# Design review: an antibody Fv against the OCT domain of Obg

The target is the OCT domain of the GTPase Obg from Anoxybacillus flavithermus: KLEKEEAPFHITRDDDGTFILSGEKIEKLFKMTDFSREESVRRFARQLRSLGVDDALRARGAKDGDIVKLLNYEFEFVD

The starting binder is an antibody Fv, with heavy and light variable domains: VH: QVQLQQSGPELVRPGVSVKISCKGSGYFFAQNSMHWVKQSHAESLEWIGVINPILFRTNYNQKFKDKATMTVDISSSTAYLELARLTSEDSAIYYCARSNVALRSLDYWGQGTLVTVSS VL: DIVMTQTPKFLLVSAGDKVTITCKASQSVDNYLTWYQQKPGQSPKLLIYYANKRYAGVPDRFTGSGYGTDFTFTISTVQAEDLAVYFCQQRESRDRTFGGGTKVEIK

Structure prediction before any mutation:
């Protein structure tokens, strides 16, 4: 039985070593998040954990302090 | 302009807890991780930990994992450091410092909060 | 943990002198090495990042060099206002270790 292989996100790296997080689903989740509201941010965080974003970044070699970019935002990878 | 404003000095007795605040302004608070640093004397800086406001991820220096708890309140753009079961060894100045991840460095620091634990 | 050994601990110099401070890491930190300045009564300020890049507004007299385990911070012509404690910090590993600091005083 083949599940849809459409990944909910993709990880690429630019020349500076920044991890670029992209994909229709994860970008939609990010855009739907109100980052001024605590509960909205907590929901976004749970959704990223459920999708395995941390594990995927780690598998691609991300270490504490590396740069992760999603759309126009850059943030610190915290392992 | 970026500013980190910390709560005022604390004079407390051994065994109690304190909670230090650090209010960020002049930038998008949730975009930058916040670090906490302990200064016991002029030539002693120790990294306590980091909190990522977007993901609510924390990482602590092992020395402080049973002492310190970092939290954030996104709606008020404020980071907190709670120190538990204080002893005289916890007397120090505590700084919050904003991470500039592109520079792998702490580009703005709060003014420091002096914690004095008296017997 | 990566140990950062910073030397010397103390320098007493005259205005115009060259100041050289070193940090040695117990294992490679690549170029993820930062230098901070802390003047009396103030919080630390970022001077040099990625071992050798000056932060905005930092005067040319402050330079850094090194890669791997051996790093050098130099003030080419020290001025009275450079009286401070200087710290290195590594950001390669999760422990984000600071060096022990170097107090620079001006005669």
């Amino acid at each position: 039985k083949l599940e849809k292989e459409e990944a909910p996100f993709h990880i690429t790296r630019d020349d500076d070593g920044t991890f670029i997080l992209s994909g229709e689903k994860i970008e939609k989740l990010f855009k739907m998040t109100d980052f001024s509201r605590e509960e909205s941010v907590r929901r976004f965080a749970r959704q990223l954990r459920s999708l395995g974003v941390d594990d995927a970044l780690r598998a691609r070699g991300a270490k504490d302090g590396d740069i992760v970019k999603l759309l126009n935002y850059e943030f610190e990878f915290v392992d | 302009q970026v500013q980190l404003q910390q709560s005022g000095p604390e004079l407390v007795r051994p065994g109690v807890s304190v909670k230090i605040s650090c209010k960020g302004s002049g930038y998008f608070f949730a975009q930058n991780s916040m670090h906490w640093v302990k200064q016991s004397h002029a030539e002693s800086l120790e990294w306590i930990g980091v909190i990522n406001p977007i993901l609510f991820r924390t990482n602590y220096n092992q020395k402080f994992k049973d002492k310190a708890t970092m939290t954030v309140d996104i709606s008020s753009s404020t980071a907190y450091l709670e120190l538990a079961r204080l002893t005289s060894e916890d007397s120090a100045i505590y700084y919050c410092a904003r991470s500039n991840v592109a520079l792998r460095s702490l580009d703005y620091w709060g003014q420091g909060t002096l914690v004095t634990v008296s017997s | 943990d990566i140990v950062m050994t910073q030397t010397p601990k103390f320098l007493l110099v005259s205005a115009g002198d060259k100041v050289t401070i070193t940090c040695k890491a117990s294992q490679s930190v690549d170029n993820y090495l930062t230098w901070y300045q802390q003047k009396p009564g103030q919080s630390p300020k970022l001077l040099i990042y990625y071992a050798n890049k000056r932060y905005a507004g930092v005067p040319d007299r402050f330079t850094g060099s090194g890669y791997g385990t051996d790093f050098t911070f130099t003030i080419s012509t020290v001025q009275a206002e450079d009286l401070a404690v200087y710290f290195c910090q590594q950001r390669e590993s999760r422990d984000r270790t600071f060096g022990g600091g170097t107090k620079v005083e001006i005669k």

Binder residues are labelled heavy or light, and residues without a chain label belong to the target. Numbering runs sequentially along each chain. All structures and outcomes here are computed predictions, and none has been checked by experiment.

The site has a polar side and a hydrophobic side. On the polar side, target E76 accepts hydrogen bonds from heavy S33, heavy H35 and heavy S99 and pairs with light R91 and light R96. Target D64 and D66 also meet arginines. On the hydrophobic side, the heavy CDR-H1 and CDR-H2 loops cover target F35, V41, F44, L48, Y73 and F75.

## The hydrophobic side and the CDR-L3 edge

Round 1 combines heavy Q31E with heavy F56H, and the pair is predicted to be very harmful. In the starting design, heavy Q31 rests on target Y73, and heavy F56 lies across E38, V41 and R42. The variant yields no reliable binding pose, so there are no new contacts to interpret and neither substitution can be singled out. The starting design remains the parent sequence.

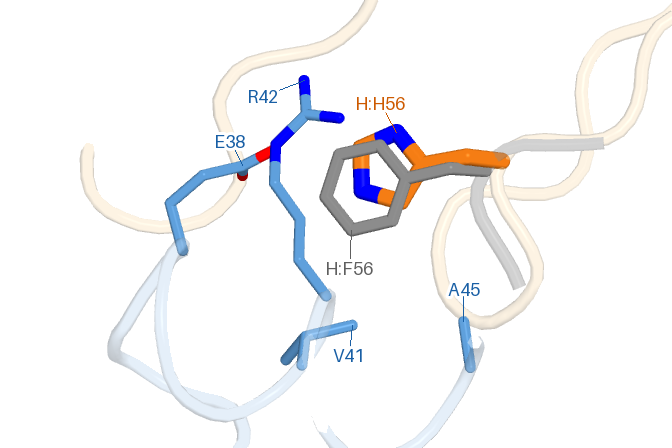
Heavy F56H, with the old side chain in gray, the new one in orange and target E38, V41, R42 and A45 in blue. Each close-up shows one of several predicted models, with close polar atoms joined by dashes; a bond that most other predictions lack is treated as absent in the text.

In round 2, light E92Y is predicted to be helpful and enters the parent sequence. The glutamate forms a salt bridge with target K63, whereas the tyrosine finds no lasting partner. Elsewhere, heavy A30 gains packing against F35 and heavy I74 against E38, while heavy L55 leaves F75. The K63 bridge appears dispensable, but the local contacts do not explain the gain.

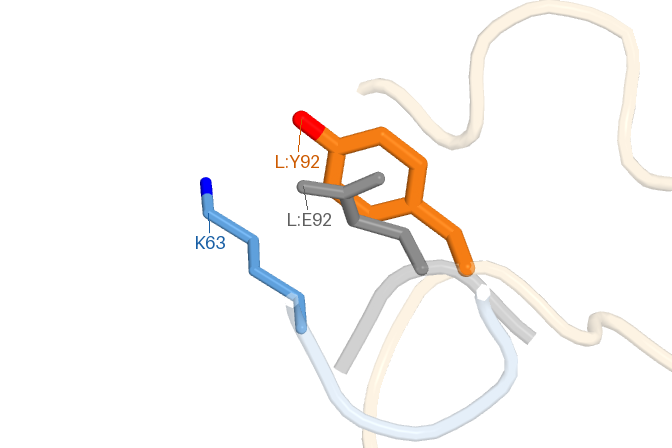
Light E92Y, shown with target K63.

## The polar side around E76 and D64

Round 3 makes light R96P, predicted to be severely harmful. The arginine bridges target D64 and E76, and with proline the complex cannot be placed with confidence. Proline both removes the positive charge and constrains the backbone, either of which could be responsible. The parent sequence keeps the arginine.

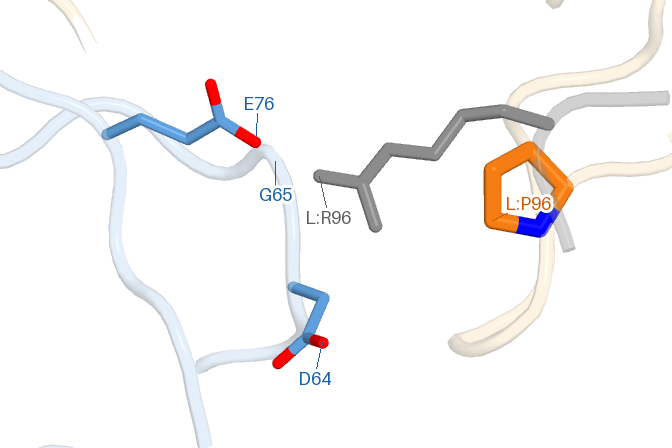
Light R96P, shown with target D64, G65 and E76.

Heavy V101S, in round 4, is predicted to do great harm and is dropped. Valine sits against target I67, E74, F75 and E76, while serine keeps only I67, and heavy S33 loses its hydrogen bond to E76. A branched nonpolar side chain probably fills the space over these strands in a way that a small hydroxyl group cannot.

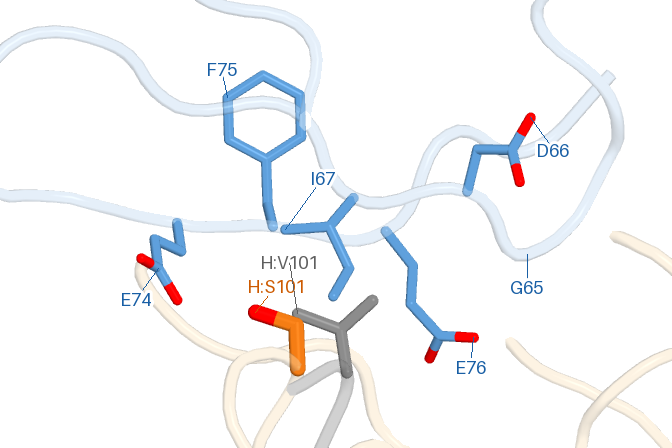
Heavy V101S, shown with target I67, E74, F75 and E76.

Round 5 pairs heavy N59H with heavy A102S and is predicted to be strongly harmful. Heavy N59 hydrogen-bonds to target D64 and leans on V78, but histidine only grazes them. Heavy S102 adds a hydrogen bond to E74, which the alanine hardly reaches. Heavy R57 gains a salt bridge to D79, while heavy S33 loses its bond to E76 and heavy F56 its packing on E38. Losing the asparagine's contacts is a plausible cause, though not an isolated one. Neither substitution is kept.

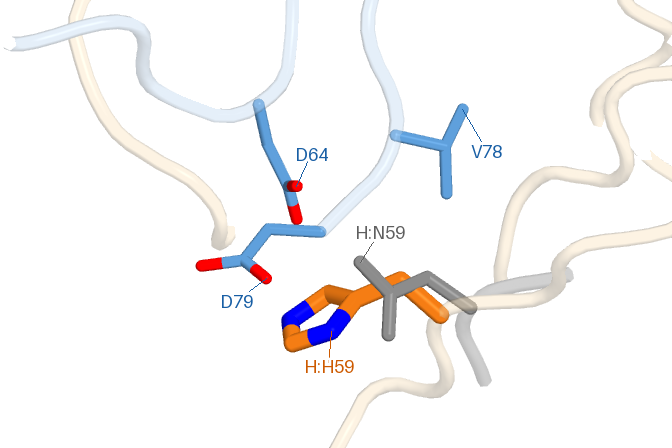
Heavy N59H, shown with target D64, V78 and D79.

For heavy S33L in round 6, the predicted harm is again large, and the serine stays. Leucine still touches target E76 but cannot hydrogen-bond to it. Heavy H35 also loses its bond to E76, heavy V50 its packing on V78 and heavy I74 its backbone bond to E38. New light-chain contacts with G65 and D64 do not compensate. Nonpolar bulk probably crowds the polar groups around the carboxylate.

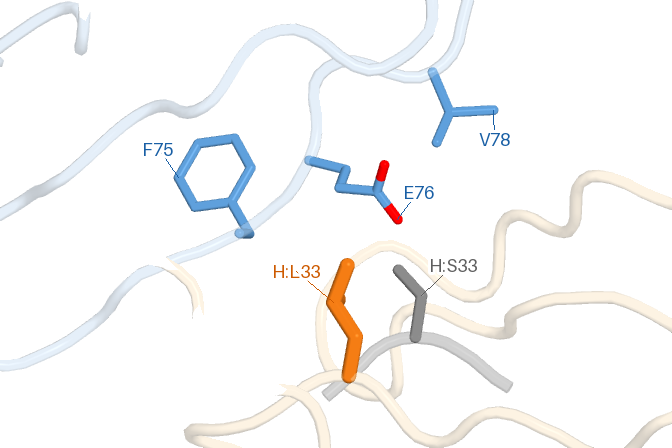
Heavy S33L, shown with target F75, E76 and V78.

## The strand from Y73 to E76 and its neighbours

Round 7 introduces heavy Q31G, which is predicted to be helpful and joins the parent sequence. The glutamine's packing on target Y73 disappears, and glycine merely brushes E74 and F75. Heavy S75 gains a hydrogen bond to the E38 backbone. Glycine may give the loop room or flexibility to settle differently. Heavy S33 loses its bond to E76 here too, so that loss alone is unlikely to explain the preceding setbacks.

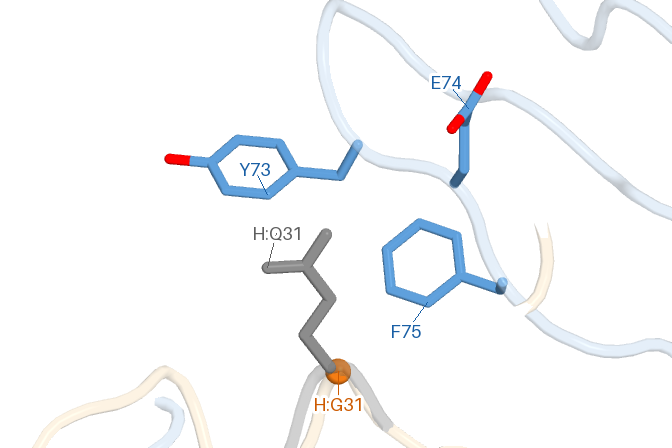
Heavy Q31G, shown with target Y73, E74 and F75.

Light R91K, in round 8, is predicted to be harmful and is set aside. Both side chains form a salt bridge with target E76, so the contacts leave the result unexplained. Arginine's flat guanidinium group may fit the surroundings better than lysine's amine.

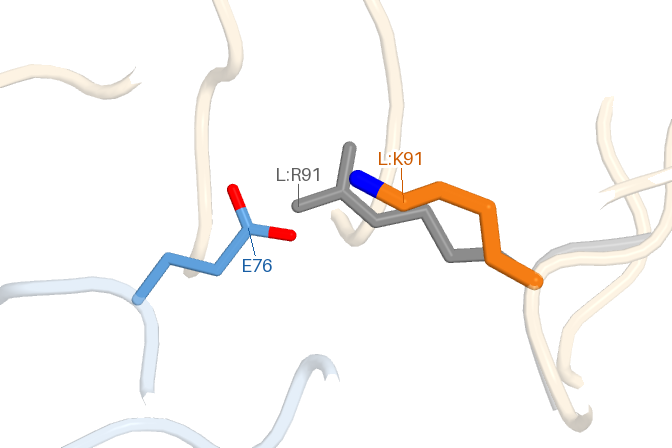
Light R91K, shown with target E76.

Round 9 brings heavy G31Y and heavy L55E, a combination predicted to be harmful. The tyrosine settles on target F35 and Y73, and heavy F28 loses those same partners, which suggests displacement. Heavy I54 gains Y73, and heavy N52 loses V78. Where heavy L55 lightly contacts A45, L48, R49 and D54, the glutamate puts a negative charge near target D54. Crowding and repulsion could each contribute, and the parent sequence is unchanged.

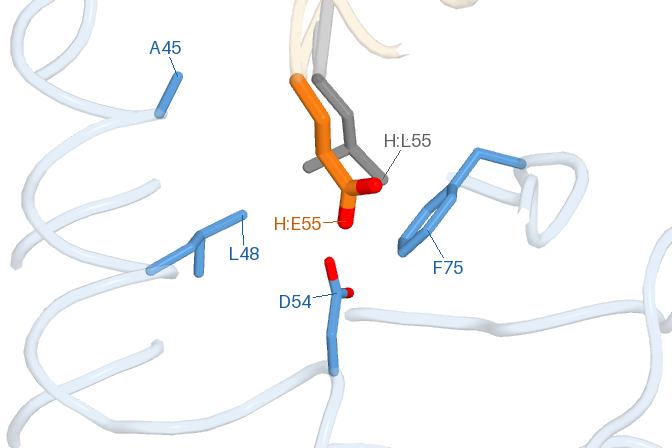
Heavy L55E, shown with target A45, L48, D54 and F75.

Harm is also predicted for heavy S99Q in round 10. Serine donates a hydrogen bond to target E76, while the longer glutamine only presses against it. Heavy S33 regains its bond to E76, but heavy R57 loses its bond to the V78 backbone. A short donor seems to suit this position, and the serine is retained.

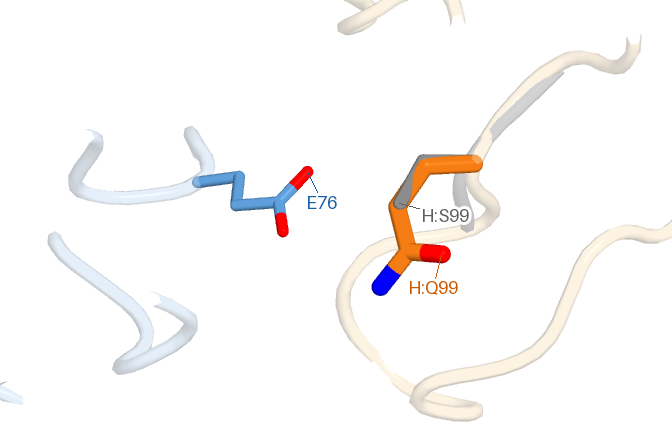
Heavy S99Q, shown with target E76.

## The aromatic patch around F35

Round 11 combines heavy I54S and light Y50F, which together are predicted to be harmful and are not kept. Heavy I54 covers target F35, F44 and F75, but serine reaches only F75. Light Y50 has a glancing contact with I67 that phenylalanine does not maintain, and heavy S75 loses its bond to E38. Uncovering the aromatic patch looks the likelier cause, although the substitutions are not tested separately.

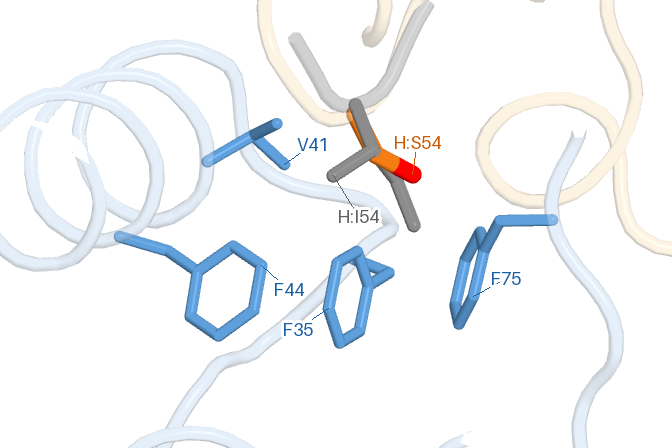
Heavy I54S, shown with target F35, V41, F44 and F75.

In round 12, heavy F28L with heavy G31N is predicted to be harmful. Heavy F28 spans target F35 and Y73, whereas leucine contacts F35 and S36. The asparagine takes up Y73, which glycine leaves free, and heavy I54 loses F75. As in round 9, a side chain at heavy position 31 meets Y73 while heavy position 28 gives it up, which may be the poorer arrangement. Both substitutions are discarded.

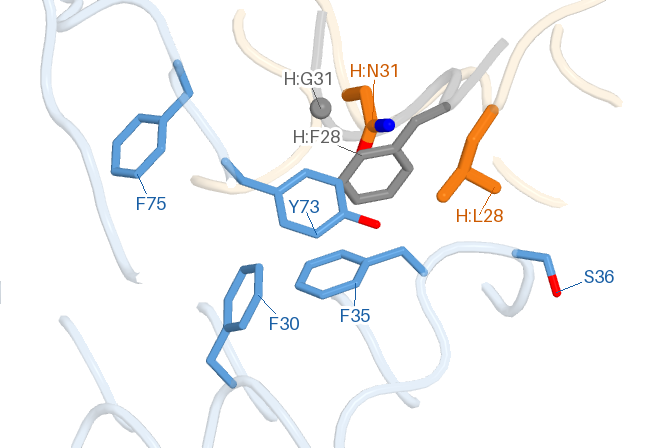
Heavy F28L and heavy G31N, shown with target F30, F35, S36, Y73 and F75.

Heavy I54L and heavy R57K, made together in round 13, are predicted to be helpful, and both pass into the parent sequence. Leucine keeps the isoleucine's partners, target F35, F44 and F75. Lysine keeps the salt bridge to target D54 and the packing on V78, and is still near the positive R58, but lacks the arginine's links to D79 and the V78 backbone. Heavy F56 gains A45. The benefit may come from a subtly better fit, and it cannot be assigned to either substitution alone.

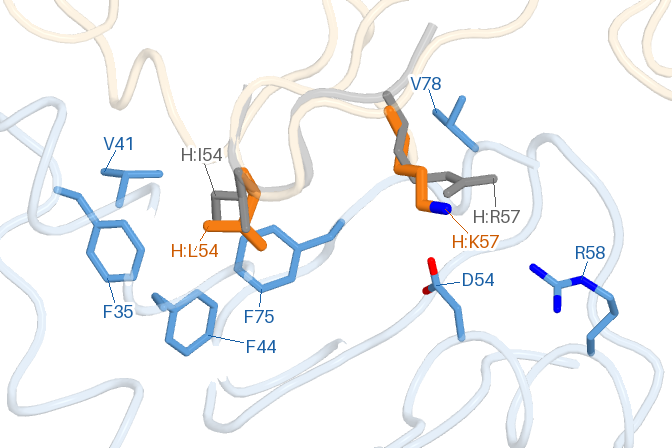
Heavy I54L and heavy R57K, shown with target F35, F44, D54, R58, F75 and V78.

## The acidic residues D54, D66 and E74

Round 14 makes heavy K57S and heavy R104A, predicted to be very harmful in combination. The serine still touches target V78 but has no salt bridge to D54. The alanine gives up the arginine's bridge to D66 and its hydrogen bond to the G65 backbone. Light R91 also shifts from E76 to the G65 backbone. Leaving these acidic groups with less positive charge nearby probably accounts for the damage, and the parent sequence stands.

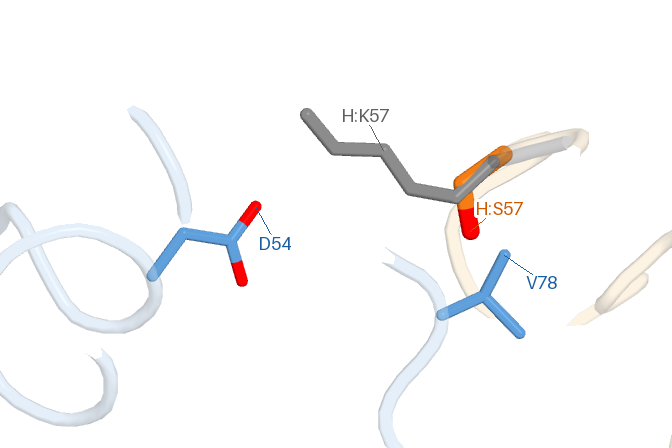
Heavy K57S, shown with target D54 and V78.

In round 15, heavy A102R plus heavy R104S is predicted to be harmful and is not carried forward. Unlike the alanine, heavy R102 bridges target D16 and E74, hydrogen-bonds to T18 and lies firmly on I67. Heavy S104, however, lets go of G65 and D66, and light R91 again loses its bridge to E76. That bridge disappears in both variants lacking heavy R104, suggesting that this arginine helps organize the polar side and that one placed nearby cannot replace it.

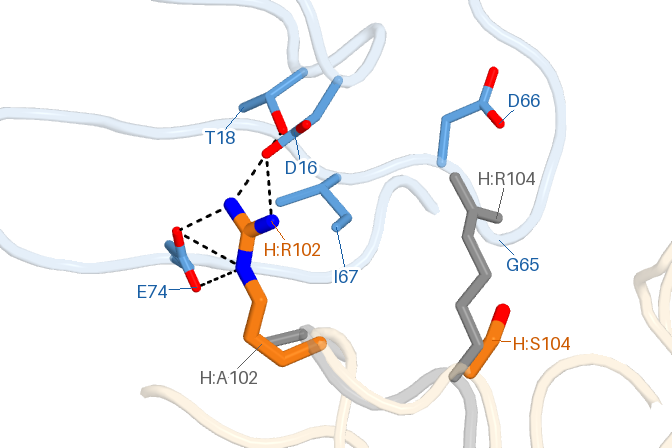
Heavy A102R and heavy R104S, shown with target D16, T18, G65, D66, I67 and E74.

## The helix from E38 to R49

Heavy F56N, in round 16, is predicted to be harmless but no real help, so the phenylalanine stays. Its ring covers target E38, V41, R42 and A45, while asparagine contacts only R42. The backbone of heavy P53 gains a hydrogen bond to R42, and heavy L55 loses L48. The new bond may offset the lost packing, or the ring may matter less than its footprint suggests. Loss of the phenyl ring alone is therefore a weak explanation for round 1.

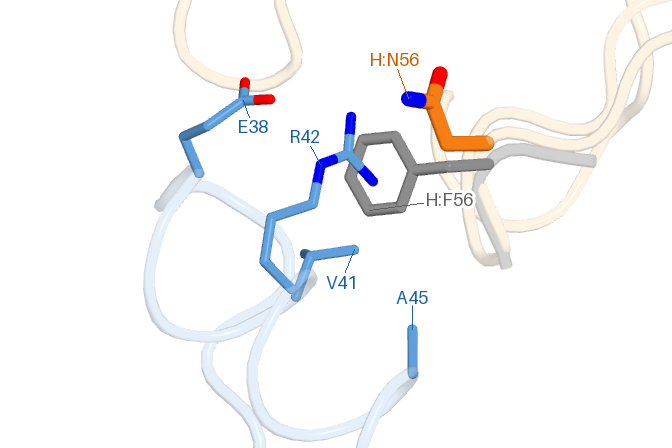
Heavy F56N, shown with target E38, V41, R42 and A45.

Round 17 pairs heavy N52S with heavy L55M and is predicted to be helpful, so both are adopted. Serine keeps the asparagine's packing on target V78 but not its hydrogen bond to the E76 backbone. Methionine holds the leucine's contacts with A45 and L48 and extends to R49, which also hydrogen-bonds to its backbone. Heavy F56 loses A45. The longer, flexible side chain may follow the helix better, though the serine could share the credit.

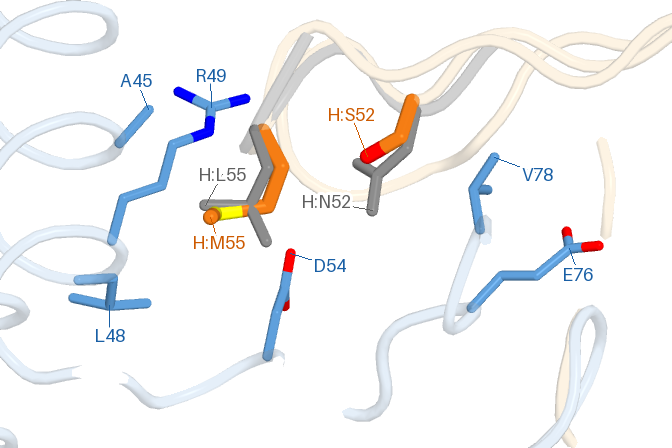
Heavy L55M and heavy N52S, shown with target A45, L48, R49, D54, E76 and V78.

## The whole interface

The best design overall is predicted to be far better than the start. It carries heavy Q31G, heavy N52S, heavy I54L, heavy L55M, heavy R57K and light E92Y.

Its sequence is: VH: QVQLQQSGPELVRPGVSVKISCKGSGYFFAGNSMHWVKQSHAESLEWIGVISPLMFKTNYNQKFKDKATMTVDISSSTAYLELARLTSEDSAIYYCARSNVALRSLDYWGQGTLVTVSS VL: DIVMTQTPKFLLVSAGDKVTITCKASQSVDNYLTWYQQKPGQSPKLLIYYANKRYAGVPDRFTGSGYGTDFTFTISTVQAEDLAVYFCQQRYSRDRTFGGGTKVEIK

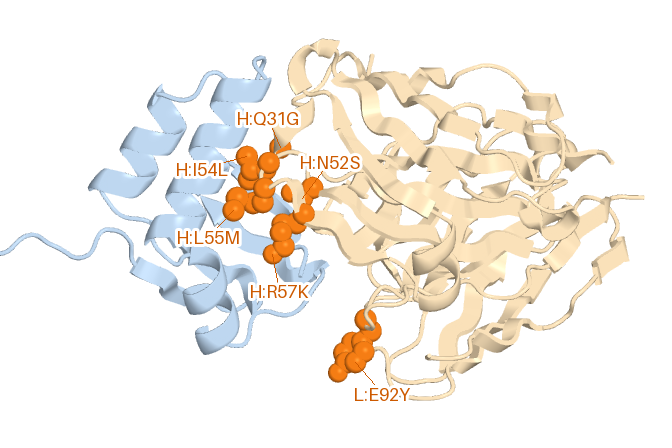
The whole final complex, with the target in pale blue, the binder in pale orange and side chains that differ from the start as orange spheres.

On the polar side, the predictions favor surrounding target E76 with compact polar residues (heavy S33, heavy S99 and the unvaried heavy H35) and arginines (light R91 and light R96), with nonpolar heavy V101 alongside. Paired substitutions also support heavy N59 at target D64, heavy R104 at D66 and a positive side chain at heavy position 57 facing D54.

On the hydrophobic side, they favor an aromatic at heavy position 28, glycine at heavy 31, a branched aliphatic at heavy 54 over target F35, F44 and F75, and a long nonpolar side chain at heavy 55 along A45, L48 and R49. Of these, only the glycine is tested alone. Heavy position 56 tolerates asparagine, and light position 92 needs no salt bridge.

The predictions argue against added bulk beside target E76, proline at light position 96 and serine in place of heavy V101. More tentatively, they also argue against shrinking heavy position 54, placing an acid near target D54 or removing the positive partners of target D54 and D66.